# Mutating a minibinder against ribosomal protein bS6

The surface this binder covers is mostly beta sheet, with hydrophobic side chains among charged ones and a helix beside the sheet's edge. It belongs to bS6, a protein of the small ribosomal subunit, here from Bacillota.

Target sequence: MNKYETMFILKPELEEEAYDTLVERFKGILEGEGAEVTNVNRMGRRKLAYEVKKKFNEGYYVLFNYTGESRATDELERNFRISDDVIRYLFVKEEE

The starting binder, of 64 residues: DEEIIREFKKYLRELGRMDRLLLFLEGIRDGKLSPEAQEELKRLAKEAGIDLDEMRRRVVYEEQ

Computed backbone of the complex, before any changes:
């Protein structure tokens, strides 16, 4: 069992209903792999302020904290990669 | 450098550790931060209780 934190960013132009659906779908993917989602933080729309040659990012930010085996993280990442609505993500394994 | 550091200070307490890590990784990976600015950002984060070097070692996946 490992502790993970993931932040993912969804397209900013979606309807609120779509955000609800996507958040529940991704949470269900983790739970389907046996993970326990311990926190869901829907941070909302925001702009990323980094302006040098990097693309200017705006998006709907969501943070999950969860515990589980690495397969849950691998499966969620696979689903992020194929999802047109996920424009960015980051996974961190917490120490313990 | 100065713009990125100012934005980092602005967000240091408000957005949580993952936002700060993302900004830091993007700045380093793009080669836009001087070594001095990188160390300044690490020092600022450490003063707030966030070890960016340790967090970077814990990254499992990231999307460009």

Every structure here is predicted and every binding outcome is inferred from those predictions, with nothing measured. Each candidate is made from the best design so far, called the parent, and replaces it only by ranking higher. Mutations are always in the binder, and target residues are labelled as such.

## V60->E

Consider V60->E: relative to the parent, predicted affinity is lowered. V60 sits in the binder's short strand, making a backbone hydrogen bond with target F91 and resting against target F91 and K93. The variant cannot be placed reliably, perhaps because glutamate suits this paired strand less well than beta-branched valine.

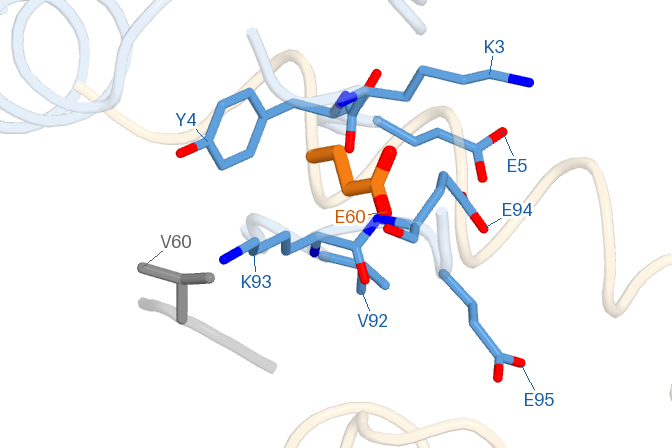
V60->E overlaid on the parent's pose near target V92 and K93, with the old side chain gray, the new one orange and target residues blue. Dashes in these pictures mark polar contacts in a single prediction; only those that persist from model to model count as bonds in the text.

## E63->S

It would seem that E63->S leaves predicted affinity higher. This loop residue keeps its packing against target R88 and Y89 and its backbone pairing with the latter. Serine's short hydroxyl side chain adds a hydrogen bond to the backbone of target Y89, a plausible source of the gain. S63 is carried forward.

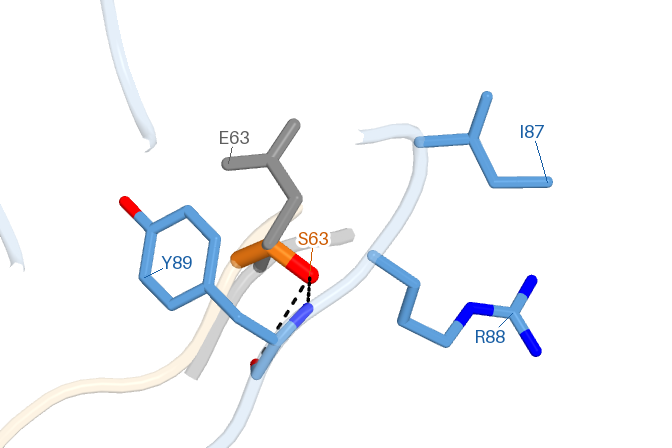
E63->S beside target R88 and Y89.

## L15->F, M18->G and L23->H

Judged against the parent, the variant with L15->F, M18->G and L23->H has a looser predicted hold. In the parent's second helix, M18 nestles among target E5, T6, M7, L63, L90 and V92, and L23 meets target Y50; L15, in the first helix, only grazes the surface. Glycine removes the side chain and favors helices poorly, but no dependable complex emerges, and any of the three could contribute.

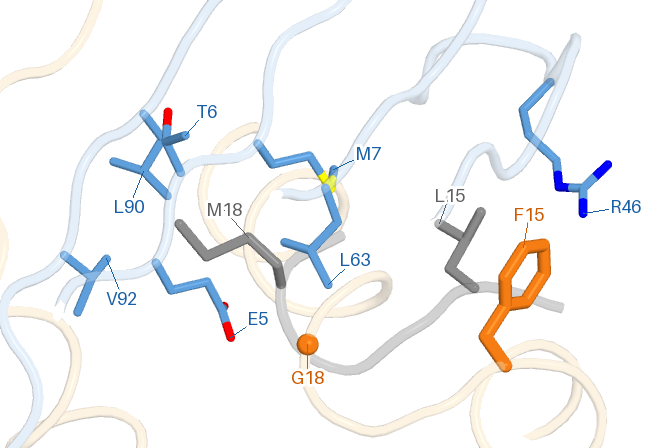
M18->G and L15->F with target M7, R46, L90 and V92.

## L22->D

Relative to the parent, L22->D is predicted to make a much poorer binder. L22, in the second helix, lies against target R88. Aspartate might look like a good partner for arginine, yet the model finds no convincing arrangement, suggesting that nonpolar bulk matters more here.

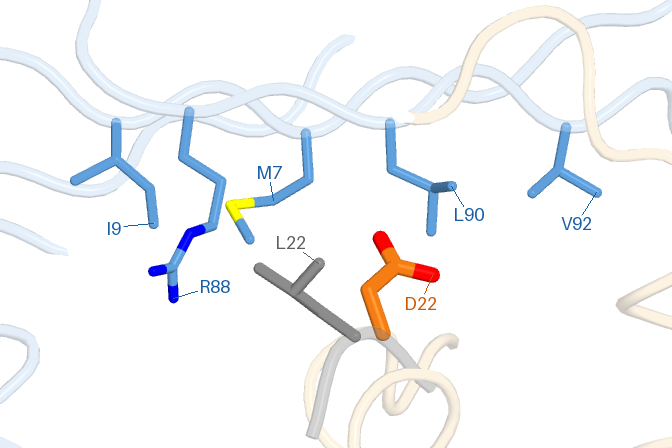
L22->D overlaid on the parent's pose near target M7, R88 and L90.

## D19->G, R58->F and V60->W

Consider D19->G, R58->F and V60->W together: predicted affinity falls sharply. In the parent, D19 touches target M7, while R58 and V60 form backbone hydrogen bonds with target K93 and F91, respectively. The variant's placement is uncertain. Two large rings might crowd the strand pairing, or glycine might loosen the second helix.

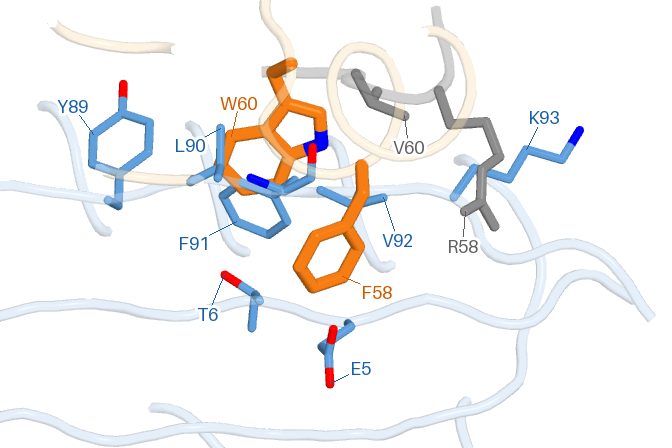
R58->F and V60->W overlaid on the parent's pose along target F91, V92 and K93.

## R58->P

It would seem that R58->P leaves modelled affinity far lower. R58, at the end of the fourth helix, contacts target K93 and E95 and pairs with the former's backbone. Proline lacks an amide hydrogen and restricts backbone shape, which could explain why no trustworthy complex is found.

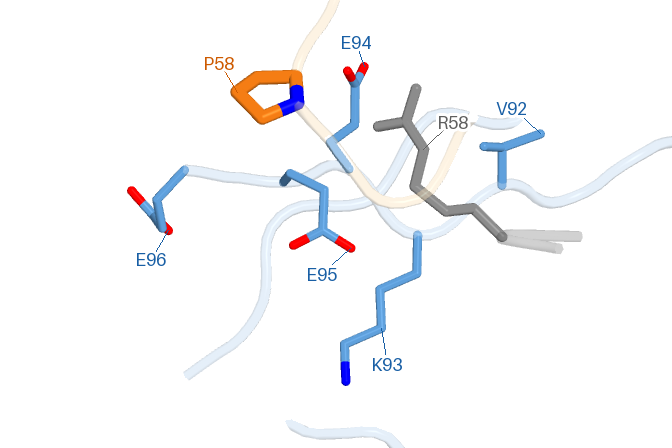
R58->P overlaid on the parent's pose near target K93 and E95.

## D19->A

Judged against the parent, the D19->A variant's predicted hold is firmer. Both residues touch target M7, but alanine avoids placing a charge against that nonpolar side chain and favors the helix, either of which may help. Elsewhere, R58 gains a hydrogen bond to the backbone of target K93. A19 joins the parent.

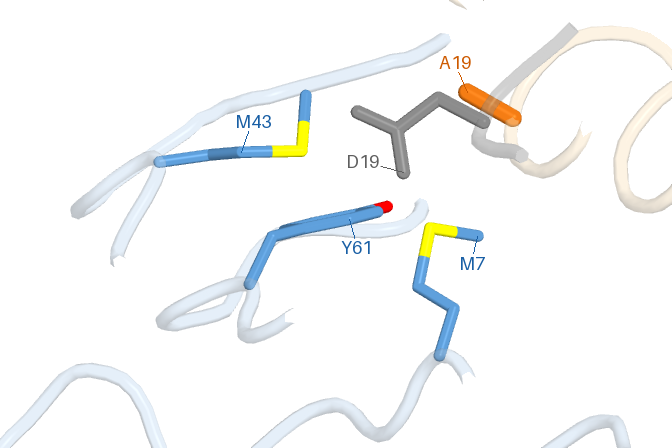
D19->A with target M7, M43 and Y61.

## E54->S and Y61->E

Relative to the parent, E54->S with Y61->E makes a far poorer binder in the prediction. Replacing E54 in the fourth helix removes a negative charge near target E95, which sounds helpful. However, the binder's Y61 spans target T73, D74, E77 and F91, so glutamate there would lose the ring and face two acids. That is a likely cost, though the mutations are coupled and the new pose is unreliable.

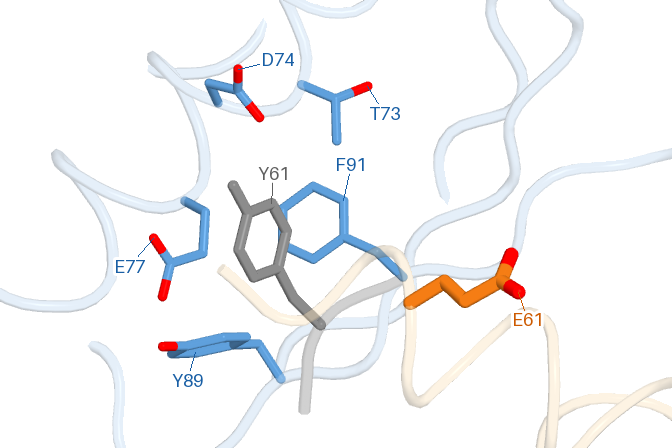
Y61->E overlaid on the parent's pose near target D74, E77 and F91.

## Y11->I and E62->V

Consider Y11->I with E62->V: predicted affinity is raised. In the first helix, Y11 only brushes target K47, whereas I11 settles against target L48. Position 62 still meets target L90, now with a nonpolar, strand-favoring side chain. The binder's E7 also gains a hydrogen bond to the backbone of target A49. Either mutation could be responsible, and both are kept.

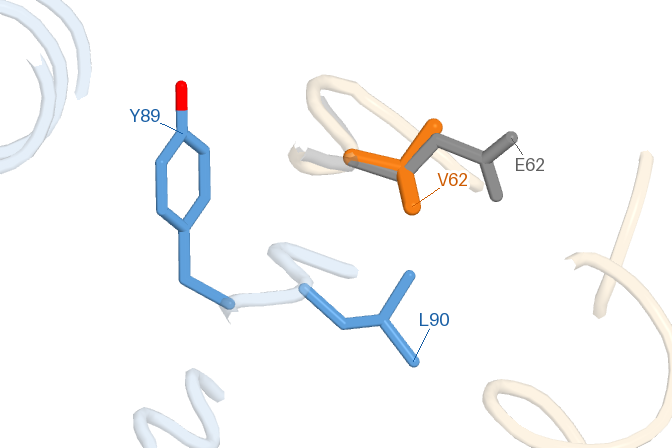
E62->V beside target Y89 and L90.

## Y61->V

It would seem that Y61->V leaves expected affinity lower. Valine preserves the strand's backbone bond to target F91 and still touches target E77, but loses the packing against target T73 and D74 and the hydrogen bond to the latter. Tyrosine's reach to the target helix appears to matter.

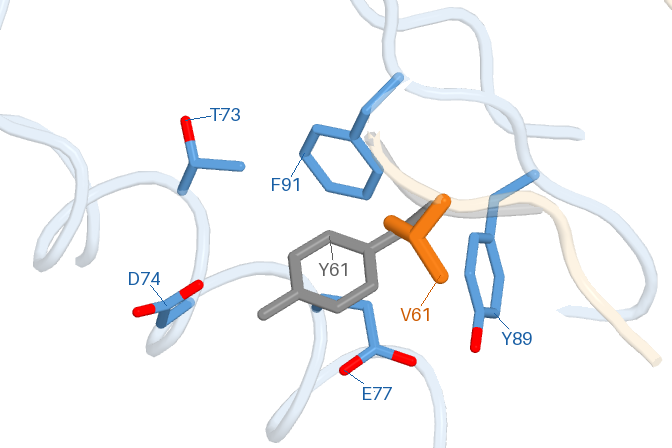
Y61->V with target T73, D74, E77 and F91.

## L22->A

Judged against the parent, the L22->A variant's computed hold is much looser. L22 now contacts target M7, R88 and L90, while alanine scarcely reaches the last of these. The binder shifts, and its first helix loses contacts with target L48, A49 and Y50. Leucine may therefore help seat the whole binder.

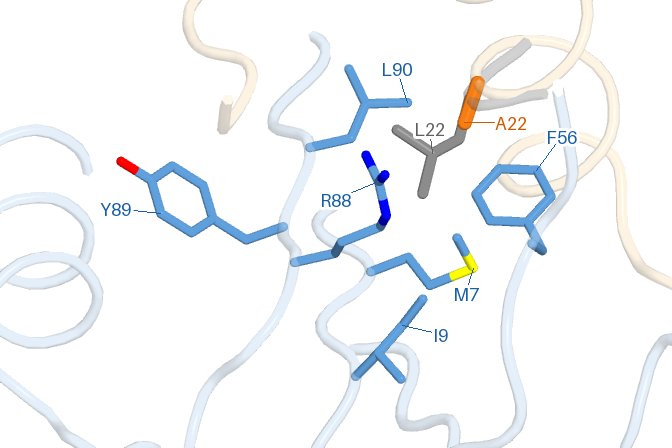
L22->A with target M7, R88 and L90.

## I4->Q and E7->W

Relative to the parent, I4->Q with E7->W is predicted to make a roughly equivalent binder. In the first helix, Q4 gives up isoleucine's contact with target Y50. W7 still lies against target A49 and Y50, but loses glutamate's hydrogen bond and its contact with target L48. This region seems fairly tolerant, and the parent stays.

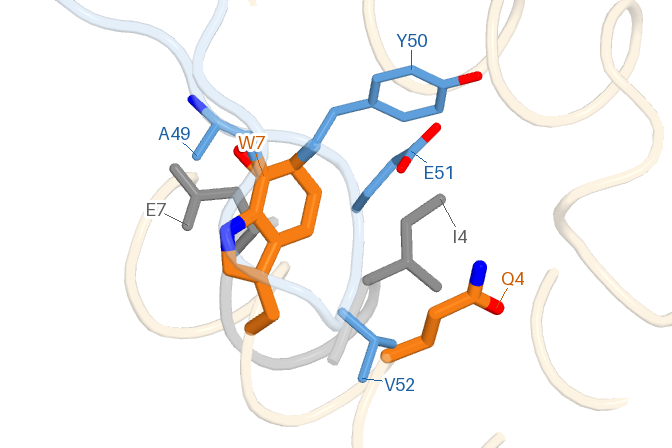
E7->W and I4->Q near target A49, Y50 and V52, with the parent overlaid on the new pose.

## E7->V, K10->Y and R29->L

Consider E7->V, K10->Y and R29->L: predicted affinity is greatly lowered. V7 retains only the contact with target Y50. Neither Y10 nor L29 engages the target steadily, where K10 grazes it and R29 sits near the like-charged target K53. Farther off, L22 loses target L90, and R58 loses a hydrogen bond to target K93. The contacts do not clearly explain so large a drop.

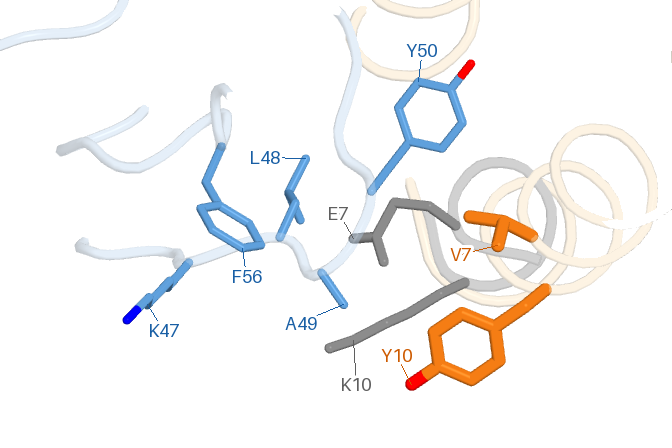
E7->V and K10->Y near target K47, A49 and Y50.

## I4->M, M55->V and V59->M

It would seem that I4->M, M55->V and V59->M leave computed affinity far lower. In the parent, I4 meets target Y50, M55 in the fourth helix skims target V92, and V59, just before the strand, rests on target L90. All remain hydrophobic, so shape may be the difficulty, but without a reliable pose the cause stays open.

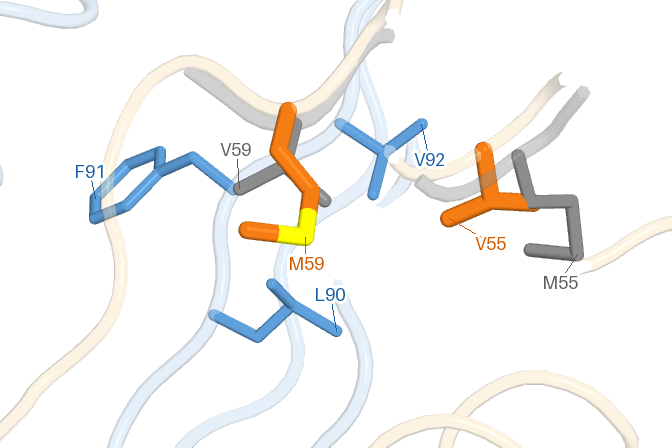
V59->M and M55->V beside target L90, F91 and V92.

## E3->K and L22->D

Judged against the parent, the variant with E3->K and L22->D has a looser modelled hold. Position 3, in the first helix, trades target Y50 for target E51. D22 forms a salt bridge with target R88 and still touches target M7, but loses target L90. As L22->D alone also fares badly, the salt bridge probably cannot replace leucine's packing.

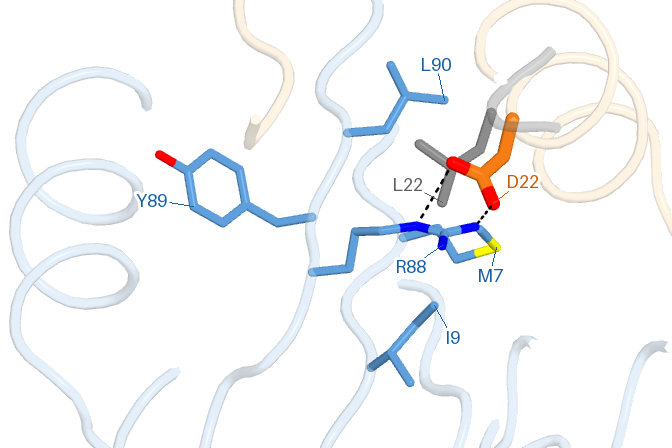
L22->D with target M7, R88 and L90.

## E7->T, L23->Y and A37->V

Relative to the parent, E7->T, L23->Y and A37->V make a better predicted binder. L23 hardly reaches target V52, whereas Y23 both lies against target Y50 and hydrogen-bonds to it. T7 keeps only its contact with target Y50, and position 37, in the third helix, makes no lasting contact before or after. Y23 is a tempting explanation, but no candidate isolates it. All three are carried forward.

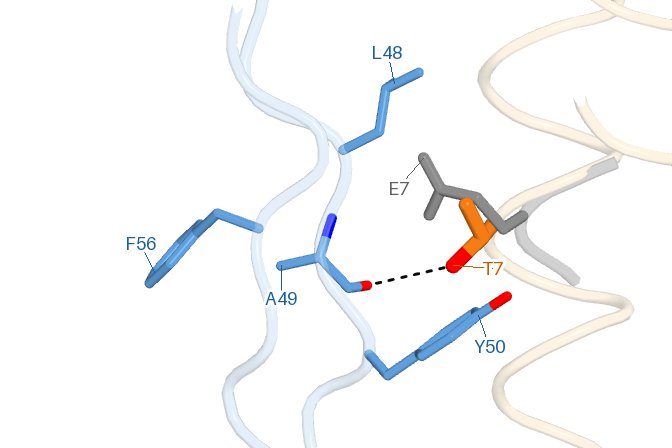
E7->T near target L48, A49 and Y50.

## M18->I and L21->I

Consider M18->I with L21->I: predicted affinity drops steeply. I21 still meets target L90, and I18 keeps most of methionine's partners but no longer reaches target L63. Meanwhile L22 loses target M7, and R58 loses a hydrogen bond to target K93. Beta-branched side chains may fit this helix face poorly, though their separate effects are unknown.

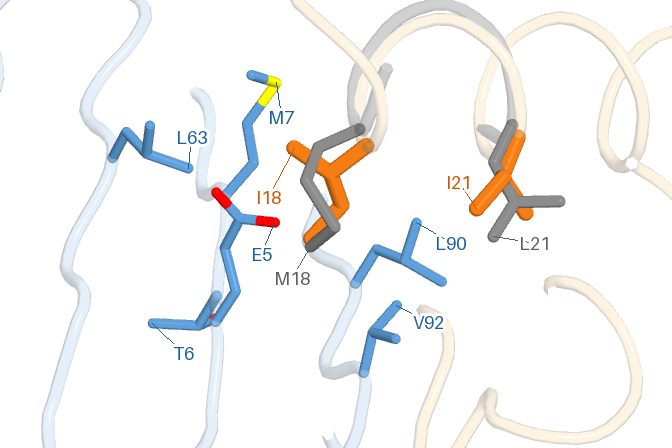
M18->I and L21->I with target M7, L63, L90 and V92.

## What this target wants from a binder

The best design carries E7->T, Y11->I, D19->A, L23->Y, A37->V, E62->V and E63->S. It ranks far above the start in predicted binding, with a confidently modelled interface.

Its sequence: DEEIIRTFKKILRELGRMARLLYFLEGIRDGKLSPEVQEELKRLAKEAGIDLDEMRRRVVYVSQ

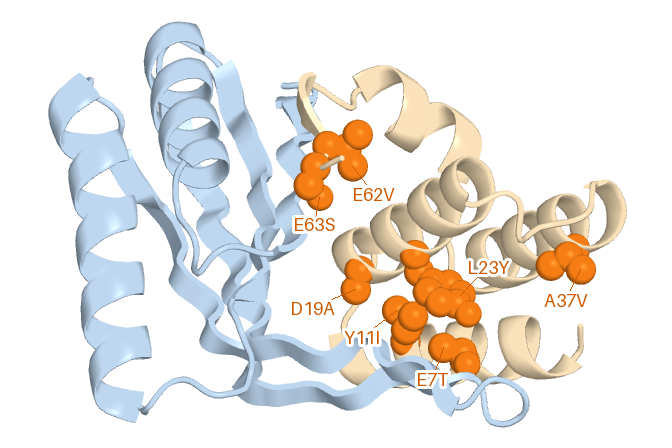
The final complex, with the target pale blue, the binder pale orange and side chains that differ from the start as orange spheres.

The predictions favor a nonpolar helix face over target M7 and L90: long, flexible methionine at 18, alanine at 19, and leucines at 21 and 22. Shrinking or charging position 22 is costly, as is putting isoleucine at both 18 and 21. Around this patch, R17 forms salt bridges with target E5 and E94, and E26 with target R88, although neither binder residue is varied.

They also favor backbone pairing along the target's sheet edge, through binder positions 58, 60, 61 and 63. The preferred side chains are valine at 60, tyrosine at 61 to reach the target helix, and serine at 63 for an added hydrogen bond. Proline at 58 and glutamate at 60, and probably at 61, are best avoided.

With less certainty, since they arrive alongside other mutations, the predictions favor isoleucine at 11 against target L48, valine at 62 against target L90, and tyrosine at 23 against target Y50.